# Side-chain replacements in a nanobody against inorganic pyrophosphatase

Target, inorganic pyrophosphatase from Thermus thermophilus: ANLKSLPVGDKAPEVVHMVIEVPRGSGNKYEYDPDLGAIKLDRVLPGAQFYPGDYGFIPSTLAEDGDPLDGLVLSTYPLLPGVVVEVRVVGLLLMEDEKGGDAKVIGVVAEDQRLDHIQDIGDVPEGVKQEIQHFFETYKALEAKKGKWVKVTGWRDRKAALEEVRACIARYKG

Starting nanobody: QVQLQESGGGLVQAGGSLRLSCTTSGRTSSINMLSWFRQAPGEEREFVGAILVSSGSTYYADSVKGRFTISRDNAKNTFYLQMNSLKTEDTAVYYCAALAPEKGEYGFESDIYWGQGTQVTVSS

This is the structural model for those sequences.
């Protein structure tokens, strides 16, 4: 079965399934390879760069770039590559590179009561947001063999994130 | 806002060395990353290297790794690109660029600020 076509979840867009590719704290970039049918090590990040949260994609969605909508989930404990987790959507991270805009859903593990106090992007500590931003803006610089850059162009609240998830679900359905 | 001014470019023979400076002004405390880029005539802008301000960690394109070094003088708000063992293919206009976040509604929003460039010419 193709992990990209798994159900988005019956509580979407508020709570979505997310396929985890990369655990929080990982210096490895894991990526689902649909041809292989498995999570594959794409590359080892150079330097001391570690994912600031569990990272993956929301199945049955299509972003403007033709891939599923990505997400970064806050968790009490790192999640294993390949697991499907229910994620409560709390915000949206907007980014831009030389090819255009990109968006990442920010969420929390829905089945973790320690995270119940995080309901919207304003509930995410500023230091955590700065760590996430620093990671995304810098890790591609280590691989910027072609002079590429990434900048975060904004953080958006839960309402905006739900609208983006809904748009990507609709785009997937065609 | 952040302003950047490059200096130190010039003519140098192959095998020689040159040190570029990038002097920053304005809201310099917000700079998260300082990068060097270069552009030869008729070519696209090429990444040279970067320094992460918080850690001091440096990163380089493969074409310059081992020959170029980025450093910083906090007291002077200046970043340096030390270029050693220069080759004719290093000839280009060199730019510094700063990634600097500013407070937005729900977090920080970043922009990239560019200098005007300095010419480096490496003769054989």
């Amino acid at each position: 079965a193709n992990l990209k076509s798994l159900p988005v979840g019956d509580k979407a867009p508020e709570v979505v399934h997310m396929v985890i590719e990369v655990p929080r704290g990982s210096g490895n970039k894991y990526e689902y390879d649909p041809d292989l049918g498995a999570i594959k090590l794409d590359r080892v990040l150079p330097g001391a760069q570690f994912y600031p949260g569990d990272y993956g994609f929301i199945p049955s969605t299509l972003a403007e770039d033709g891939d599923p909508l990505d997400g970064l989930v806050l968790s009490t404990y790192p999640l294993l590559p390949g697991v499907v987790v229910e994620v409560r959507v709390v915000g949206l991270l907007l980014m831009e590179d030389e090819k255009g805009g990109d968006a990442k859903v920010i969420g929390v593990v829905a089945e973790d009561q320690r995270l119940d106090h995080i309901q919207d992007i304003g509930d995410v500590p500023e230091g955590v947001k700065q760590e996430i931003q620093h990671f995304f803006e810098t890790y591609k610089a280590l691989e910027a063999k072609k002079g590429k850059w990434v900048k975060v162009t904004g953080w958006r609240d839960r309402k905006a994130a739900l609208e983006e998830v809904r748009a990507c679900i609709a785009r997937y359905k065609g | 806002q952040v302003q950047l001014q490059e200096s130190g470019g010039g003519l140098v023979q192959a095998g020689g060395s040159l040190r570029l400076s990038c002097t920053t002004s304005g809201r310099t405390s917000s700079i998260n990353m300082l990068s060097w880029f270069r552009q030869a005539p008729g070519e696209e802008r090429e990444f040279v290297g970067a320094i992460l301000v918080s850690s001091g960690s440096t990163y380089y394109a493969d074409s310059v790794k081992g020959r170029f070094t980025i450093s910083r003088d906090n007291a002077k708000n200046t970043f340096y690109l030390q270029m050693n063992s220069l080759k004719t293919e290093d000839t280009a206009v060199y730019y510094c660029a700063a990634l600097a976040p500013e407070k937005g509604e729900y977090g920080f929003e970043s922009d990239i600020y560019w200098g005007q460039g300095t010419q480096v010419t490496v003769s054989s």

The site centres on a helical stretch of the target from E126 to L142, the following loop, and a strand from K151 to R156. The nanobody's CDR3 touches both helix and strand, while its framework residues F37 and F47 rest against the loop.

Numbering is sequential along each chain rather than by an antibody scheme. All structures and binding outcomes here come from computation, not measurement. Each trial modifies the reference, the best design so far, and is compared with it.

## Trial 1: M33I+Y106D+F108S

In the starting nanobody, M33 touches target A141, and F108 lies against target E126 and Q130. Y106 contacts target I121 and W155 through D157, with hydrogen bonds to K129 and D157.

The variant is predicted to bind far worse and has no reliable pose. Losing two aromatic rings probably removes important packing, though the replacements cannot be judged separately.

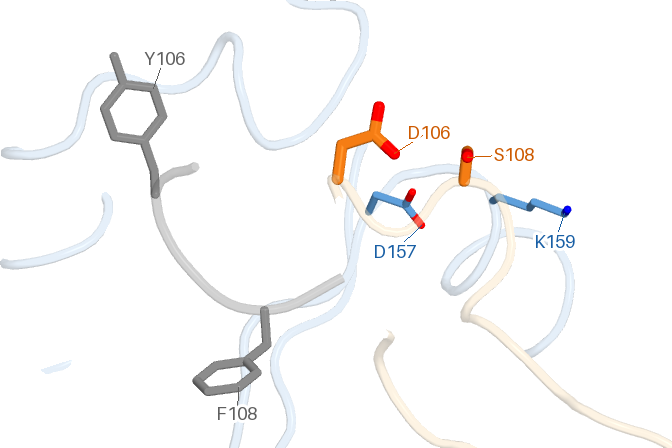
Y106D+F108S near target D157 and K159, with the old binder overlaid on the new pose (old side chains gray, new orange, target residues blue). These views use one predicted model apiece and draw its polar contacts as dashes; some don't hold up in repeat predictions, and the text doesn't count them.

## Trial 2: K103Y+D111Q

In CDR3, K103 has no steady target partner, while D111 forms a salt bridge with target K151.

Predicted binding is much worse, and the nanobody's placement becomes uncertain. Neutral glutamine cannot keep the salt bridge, but the tyrosine may also contribute to the loss.

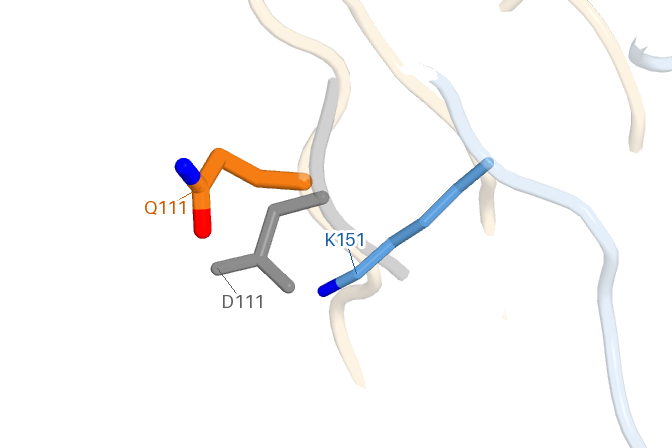
D111Q with target K151.

## Trial 3: N32R+S54H

N32 in CDR1 grazes target E137, and S54 in CDR2 grazes target H134.

This pair is predicted to bind far worse, with no dependable pose. Such faint original contacts do not explain so large a loss.

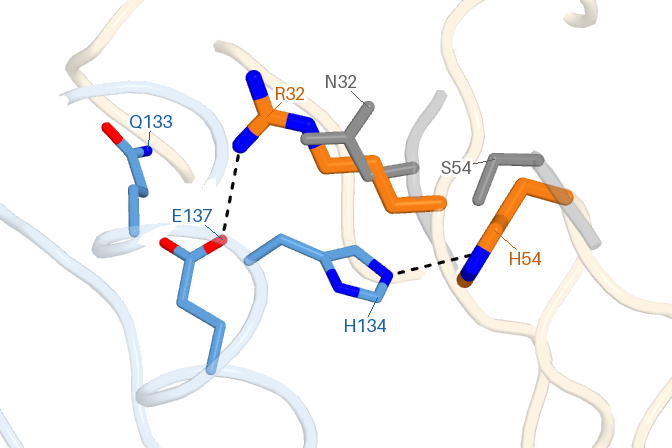
N32R+S54H with target Q133, H134 and E137.

## Trial 4: L99Y+F108Y

CDR3's L99 sits against target E137 and K151, and its F108 against target E126 and Q130.

Binding is predicted to be far worse, and no clear pose emerges. Tyrosine may be too bulky for the leucine's space, although neither replacement is tested alone.

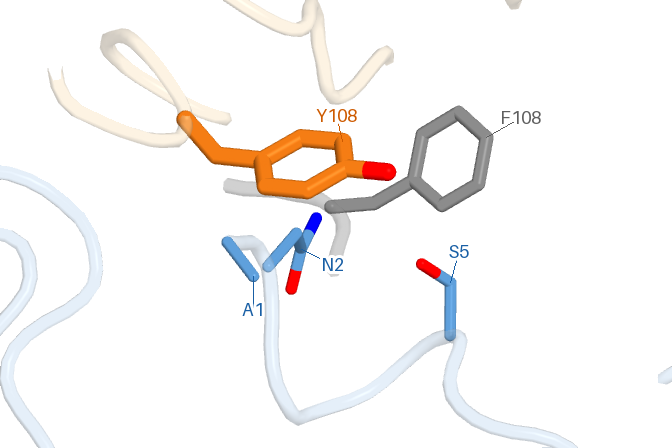
F108Y near target A1, N2 and S5, with the old binder overlaid on the new pose.

## Trial 5: L52I+Y106D+D111T

L52 in CDR2 touches target T138. Binder Y106 spans target I121 and W155 through D157, and D111 pairs with target K151.

The model predicts much worse binding and cannot place the nanobody reliably. One plausible cause is that aspartate at 106 gives up the ring's broad surface and would bring negative charge toward target D157.

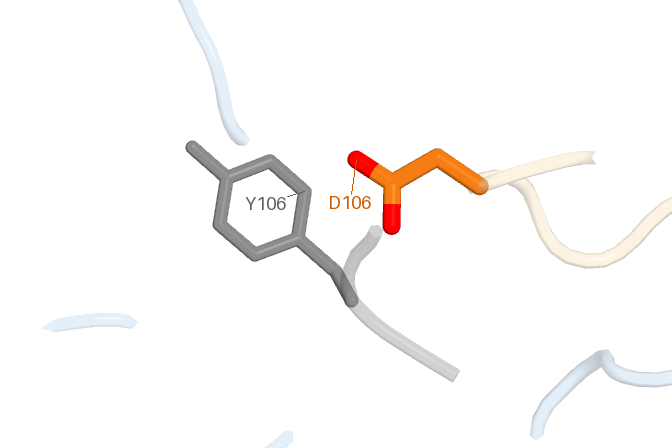
Y106D, with the old binder overlaid on the new pose and no target residue close enough to draw.

## Trial 6: S54Q

Binder S54 makes only glancing contact with target H134.

The variant is predicted to bind about as well as the reference, which stays unchanged. Q54 likewise just brushes H134, suggesting that the longer amide adds little at this edge. Elsewhere, binder K103 gains a salt bridge to target E126, while L99 and F108 lose some packing.

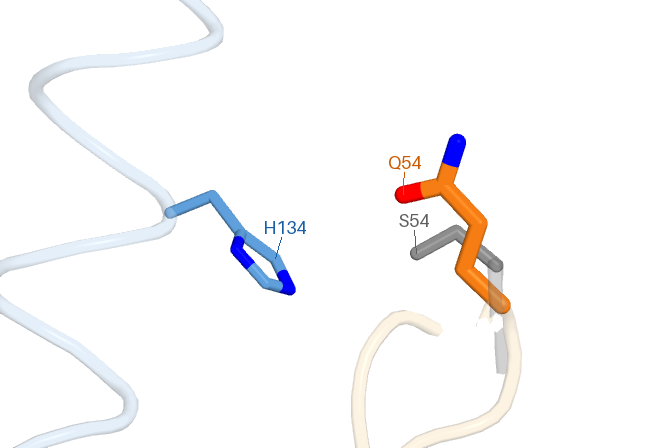
S54Q with target H134.

## Trial 7: G107S+S110L

In CDR3, G107 lightly touches target E126 and W155. S110 hydrogen-bonds to target Q133 and E137, and its backbone pairs with that of target V152.

Far worse binding is predicted, without a trustworthy pose. Serine links the target's helix and strand, so a larger side chain with no hydroxyl could disrupt both contacts. Losing glycine's flexibility may matter too.

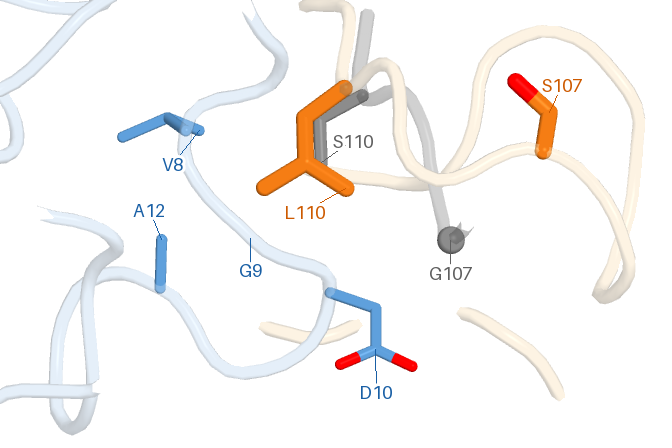
G107S+S110L near target V8, G9, D10 and A12, with the old binder overlaid on the new pose.

## Trial 8: F108Q+E109N

Binder F108 covers target E126 and Q130, and E109 lies along target T153 and G154.

This design is predicted to bind worse. N109 hydrogen-bonds to target Q133 and the backbone of T153 and G154, but Q108 only skims its neighbours. Binder Y106 also loses its contact with target I121 and its bond to K129. The added hydrogen bonds apparently do not make up for the lost packing.

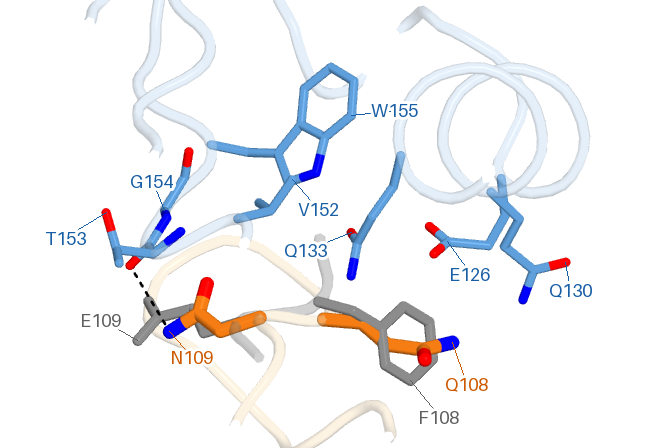
F108Q+E109N with target E126, Q130, Q133 and V152 through W155.

## Trial 9: Y106H+F108N+S110V

Binder Y106 and F108 supply aromatic packing around target W155 and Q130, respectively, while S110 bonds to target Q133, E137 and V152.

The prediction is for much worse binding, with the pose unresolved. Reduced aromatic surface and the missing serine hydroxyl are both plausible causes.

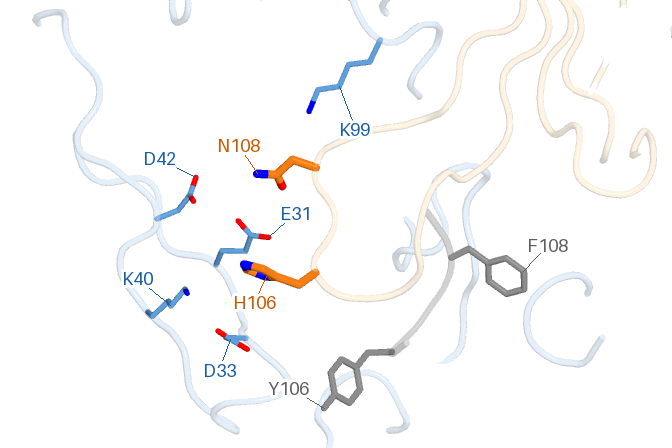
Y106H+F108N near target E31, D33, K40, D42 and K99, with the old binder overlaid on the new pose.

## Trial 10: G104E+F108Y+E109K

G104 in CDR3 has no lasting target contact. F108 rests on target E126 and Q130, and E109 on target T153 and G154.

The combination is predicted to bind better and becomes the reference. Y108 keeps a ring against target Q130 and adds hydrogen bonds to E126 and Q130. K109 still touches target T153, and E104 just reaches the strand. Binder D111 loses its salt bridge, so that pairing appears dispensable here. Adding polar bonds while keeping the ring may explain the gain, but no replacement is isolated.

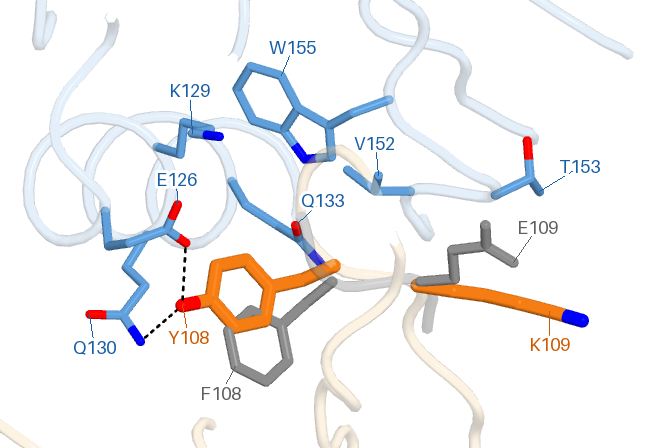
F108Y+E109K with target residues including E126, K129, Q130 and T153.

## Trial 11: S110R

Binder S110 connects target Q133 and E137 in the helix with V152 in the strand.

With arginine, predicted binding is far worse and no credible pose remains. Although arginine could in principle pair with target E137, it is probably too long for the space serine occupies.

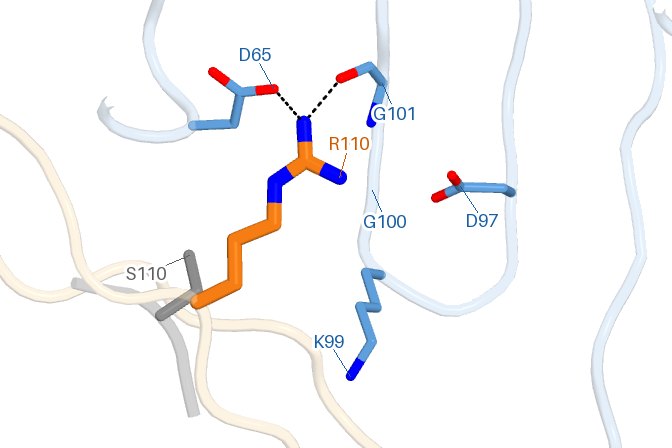
S110R near target D65, D97 and K99, with the old binder overlaid on the new pose.

## Trial 12: Y108W

Binder Y108 hydrogen-bonds to target E126 and Q130 and leans on Q130.

The tryptophan variant is predicted to bind better and is carried forward. W108 lies across target E126, K129 and Q130. Binder D111 regains its salt bridge, while Y106 loses its hydrogen bond to target D157. The three helix residues have polar tips but hydrocarbon stems, and covering these with a broader ring seems worth more than tyrosine's hydrogen bonds.

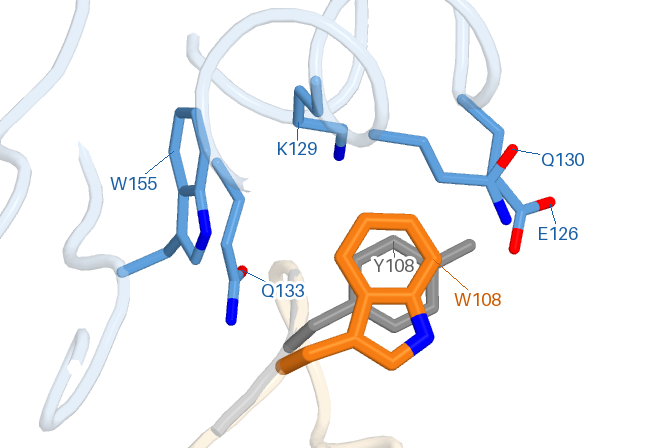
Y108W with target E126, K129, Q130, Q133 and W155.

## Trial 13: N32R+P101S

N32 in CDR1 and P101 in CDR3 make only marginal contact, with target E137 and Q133 respectively.

Better binding is predicted, and both replacements join the reference. R32 has no steady target partner, and S101 merely brushes target Q133 and E137. The contacts do not explain the gain, though removing proline might let CDR3 settle more easily.

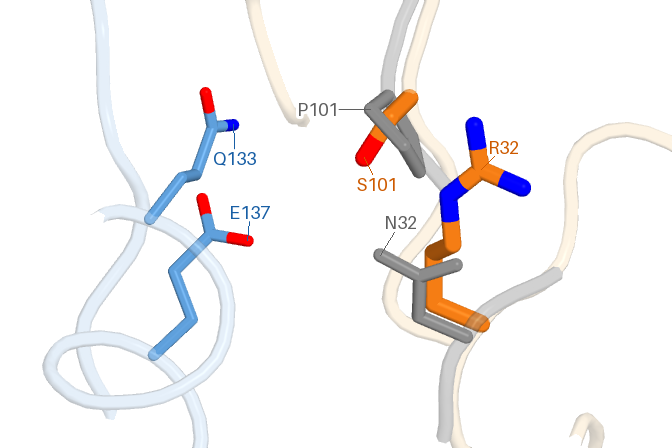
N32R+P101S with target Q133 and E137.

## Trial 14: W108H+K109T+I112D

In the reference CDR3, W108 covers target K129 and Q130, K109 touches target T153, and I112 sits against target W149 and K151.

This variant is predicted to bind far worse and lacks a reliable placement. Histidine offers less surface, and aspartate would put a charge beside target W149. Either could weaken the packing.

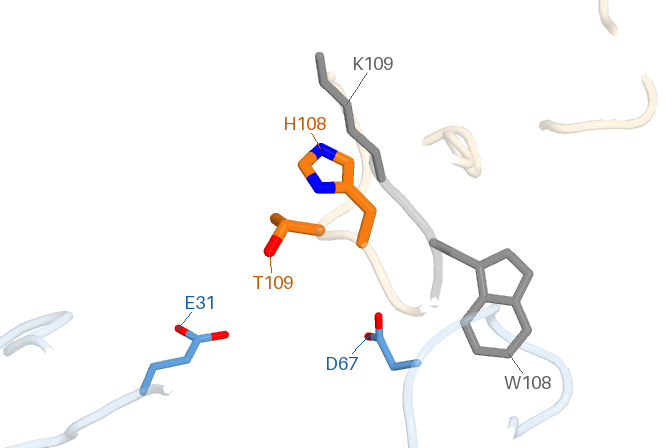
W108H+K109T near target E31 and D67, with the old binder overlaid on the new pose.

## Trial 15: W108I

The ring of binder W108 rests on target K129 and Q130.

Isoleucine makes predicted binding much worse. I108 contacts target Q130 and Q133, with a backbone hydrogen bond to the latter, but no longer covers K129. Binder L99 and I112 lose their packing against target K151, and K103 loses its salt bridge to target E126. New polar contacts, including a salt bridge from binder E104 to target R156, do not compensate. A compact branched side chain apparently cannot substitute for the broad ring.

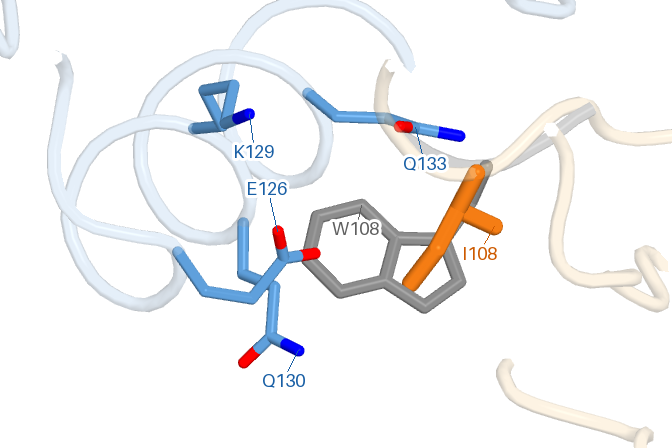
W108I with target E126, K129, Q130 and Q133.

## Trial 16: S110M

Binder S110 bonds to target Q133, E137 and V152, and in this reference also touches target K151.

The design is predicted to bind far worse, with no settled pose. Methionine is flexible and uncharged, so added bulk or the missing hydroxyl is the likely problem, as with the other replacements here.

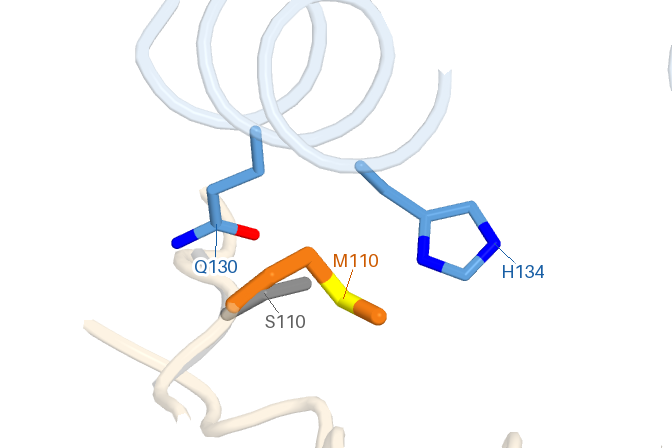
S110M near target Q130 and H134, with the old binder overlaid on the new pose.

## Trial 17: E104N+W108N+S110Y

Binder E104 grazes target G154, W108 covers target K129 and Q130, and S110 bridges the target's helix and strand.

Modelled binding is much worse, and the pose is uncertain. Removing the ring at 108 and crowding position 110 probably both contribute.

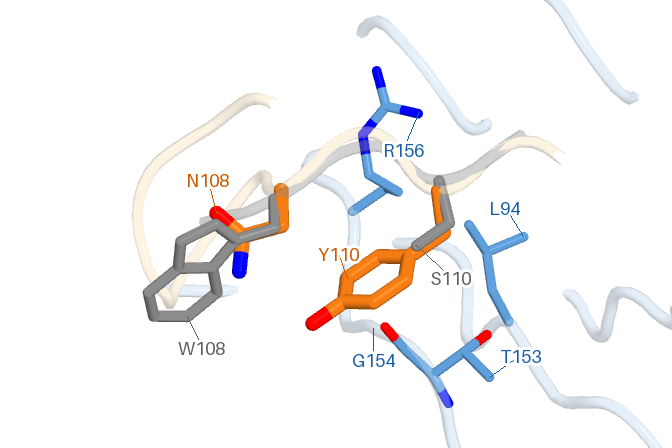
W108N+S110Y near target L94, T153, G154 and R156, with the old binder overlaid on the new pose.

## Trial 18: S101P+W108F

Both replacements restore starting residues. Binder S101 lightly touches target Q133 and E137, while W108 lies on target K129 and Q130.

The result is predicted to bind far worse, without a dependable pose. Phenylalanine covers less surface, yet the starting design holds a pose with both restored residues, so context probably matters. Binder R32 may be poorly compatible with P101, a pairing also present in trial 3.

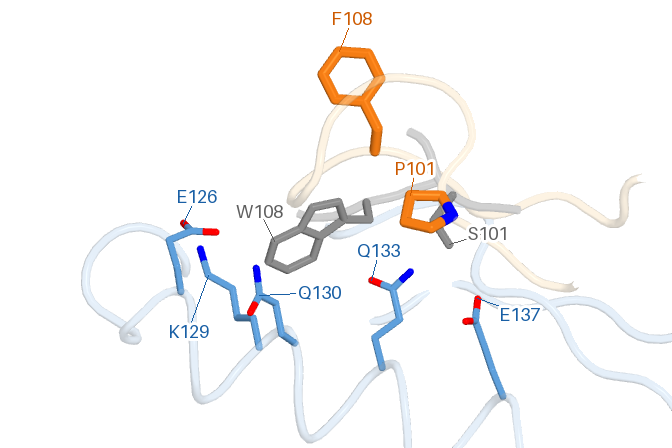
S101P+W108F with target E126, K129, Q130, Q133 and E137.

## The best design and what the target favors

The best design comes from trial 13 and carries N32R+P101S+G104E+F108W+E109K. It is predicted to bind far better than the start, with moderate confidence in its modelled interface.

Final nanobody: QVQLQESGGGLVQAGGSLRLSCTTSGRTSSIRMLSWFRQAPGEEREFVGAILVSSGSTYYADSVKGRFTISRDNAKNTFYLQMNSLKTEDTAVYYCAALASEKEEYGWKSDIYWGQGTQVTVSS

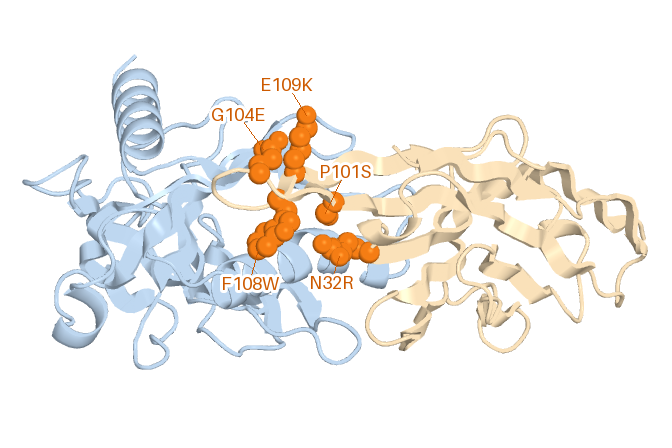
The final complex, with the target pale blue, the binder pale orange and side chains that differ from the start as orange spheres.

The predictions favor a CDR3 that spans the target's helix and strand. Single replacements give the clearest evidence: binder position 108 prefers a broad tryptophan ring over target K129 and Q130, and position 110 prefers a small serine that hydrogen-bonds to target Q133 and E137 while its backbone pairs with V152.

Contacts and combined replacements give weaker support for keeping the binder's aromatic Y106 near target I121 and W155, and its aliphatic L99 and I112 around target K151. Binder K103 and D111 supply complementary charges, while M33, F37, F47, Y59 and W114 pack against the target between A141 and W149. The binder's R32 with S101, and E104 with K109, are supported only in the combinations tried.

The predictions argue against enlarging S110, shrinking the ring at 108, placing aspartate at 106 or 112, or giving up aromatic packing for extra hydrogen bonds.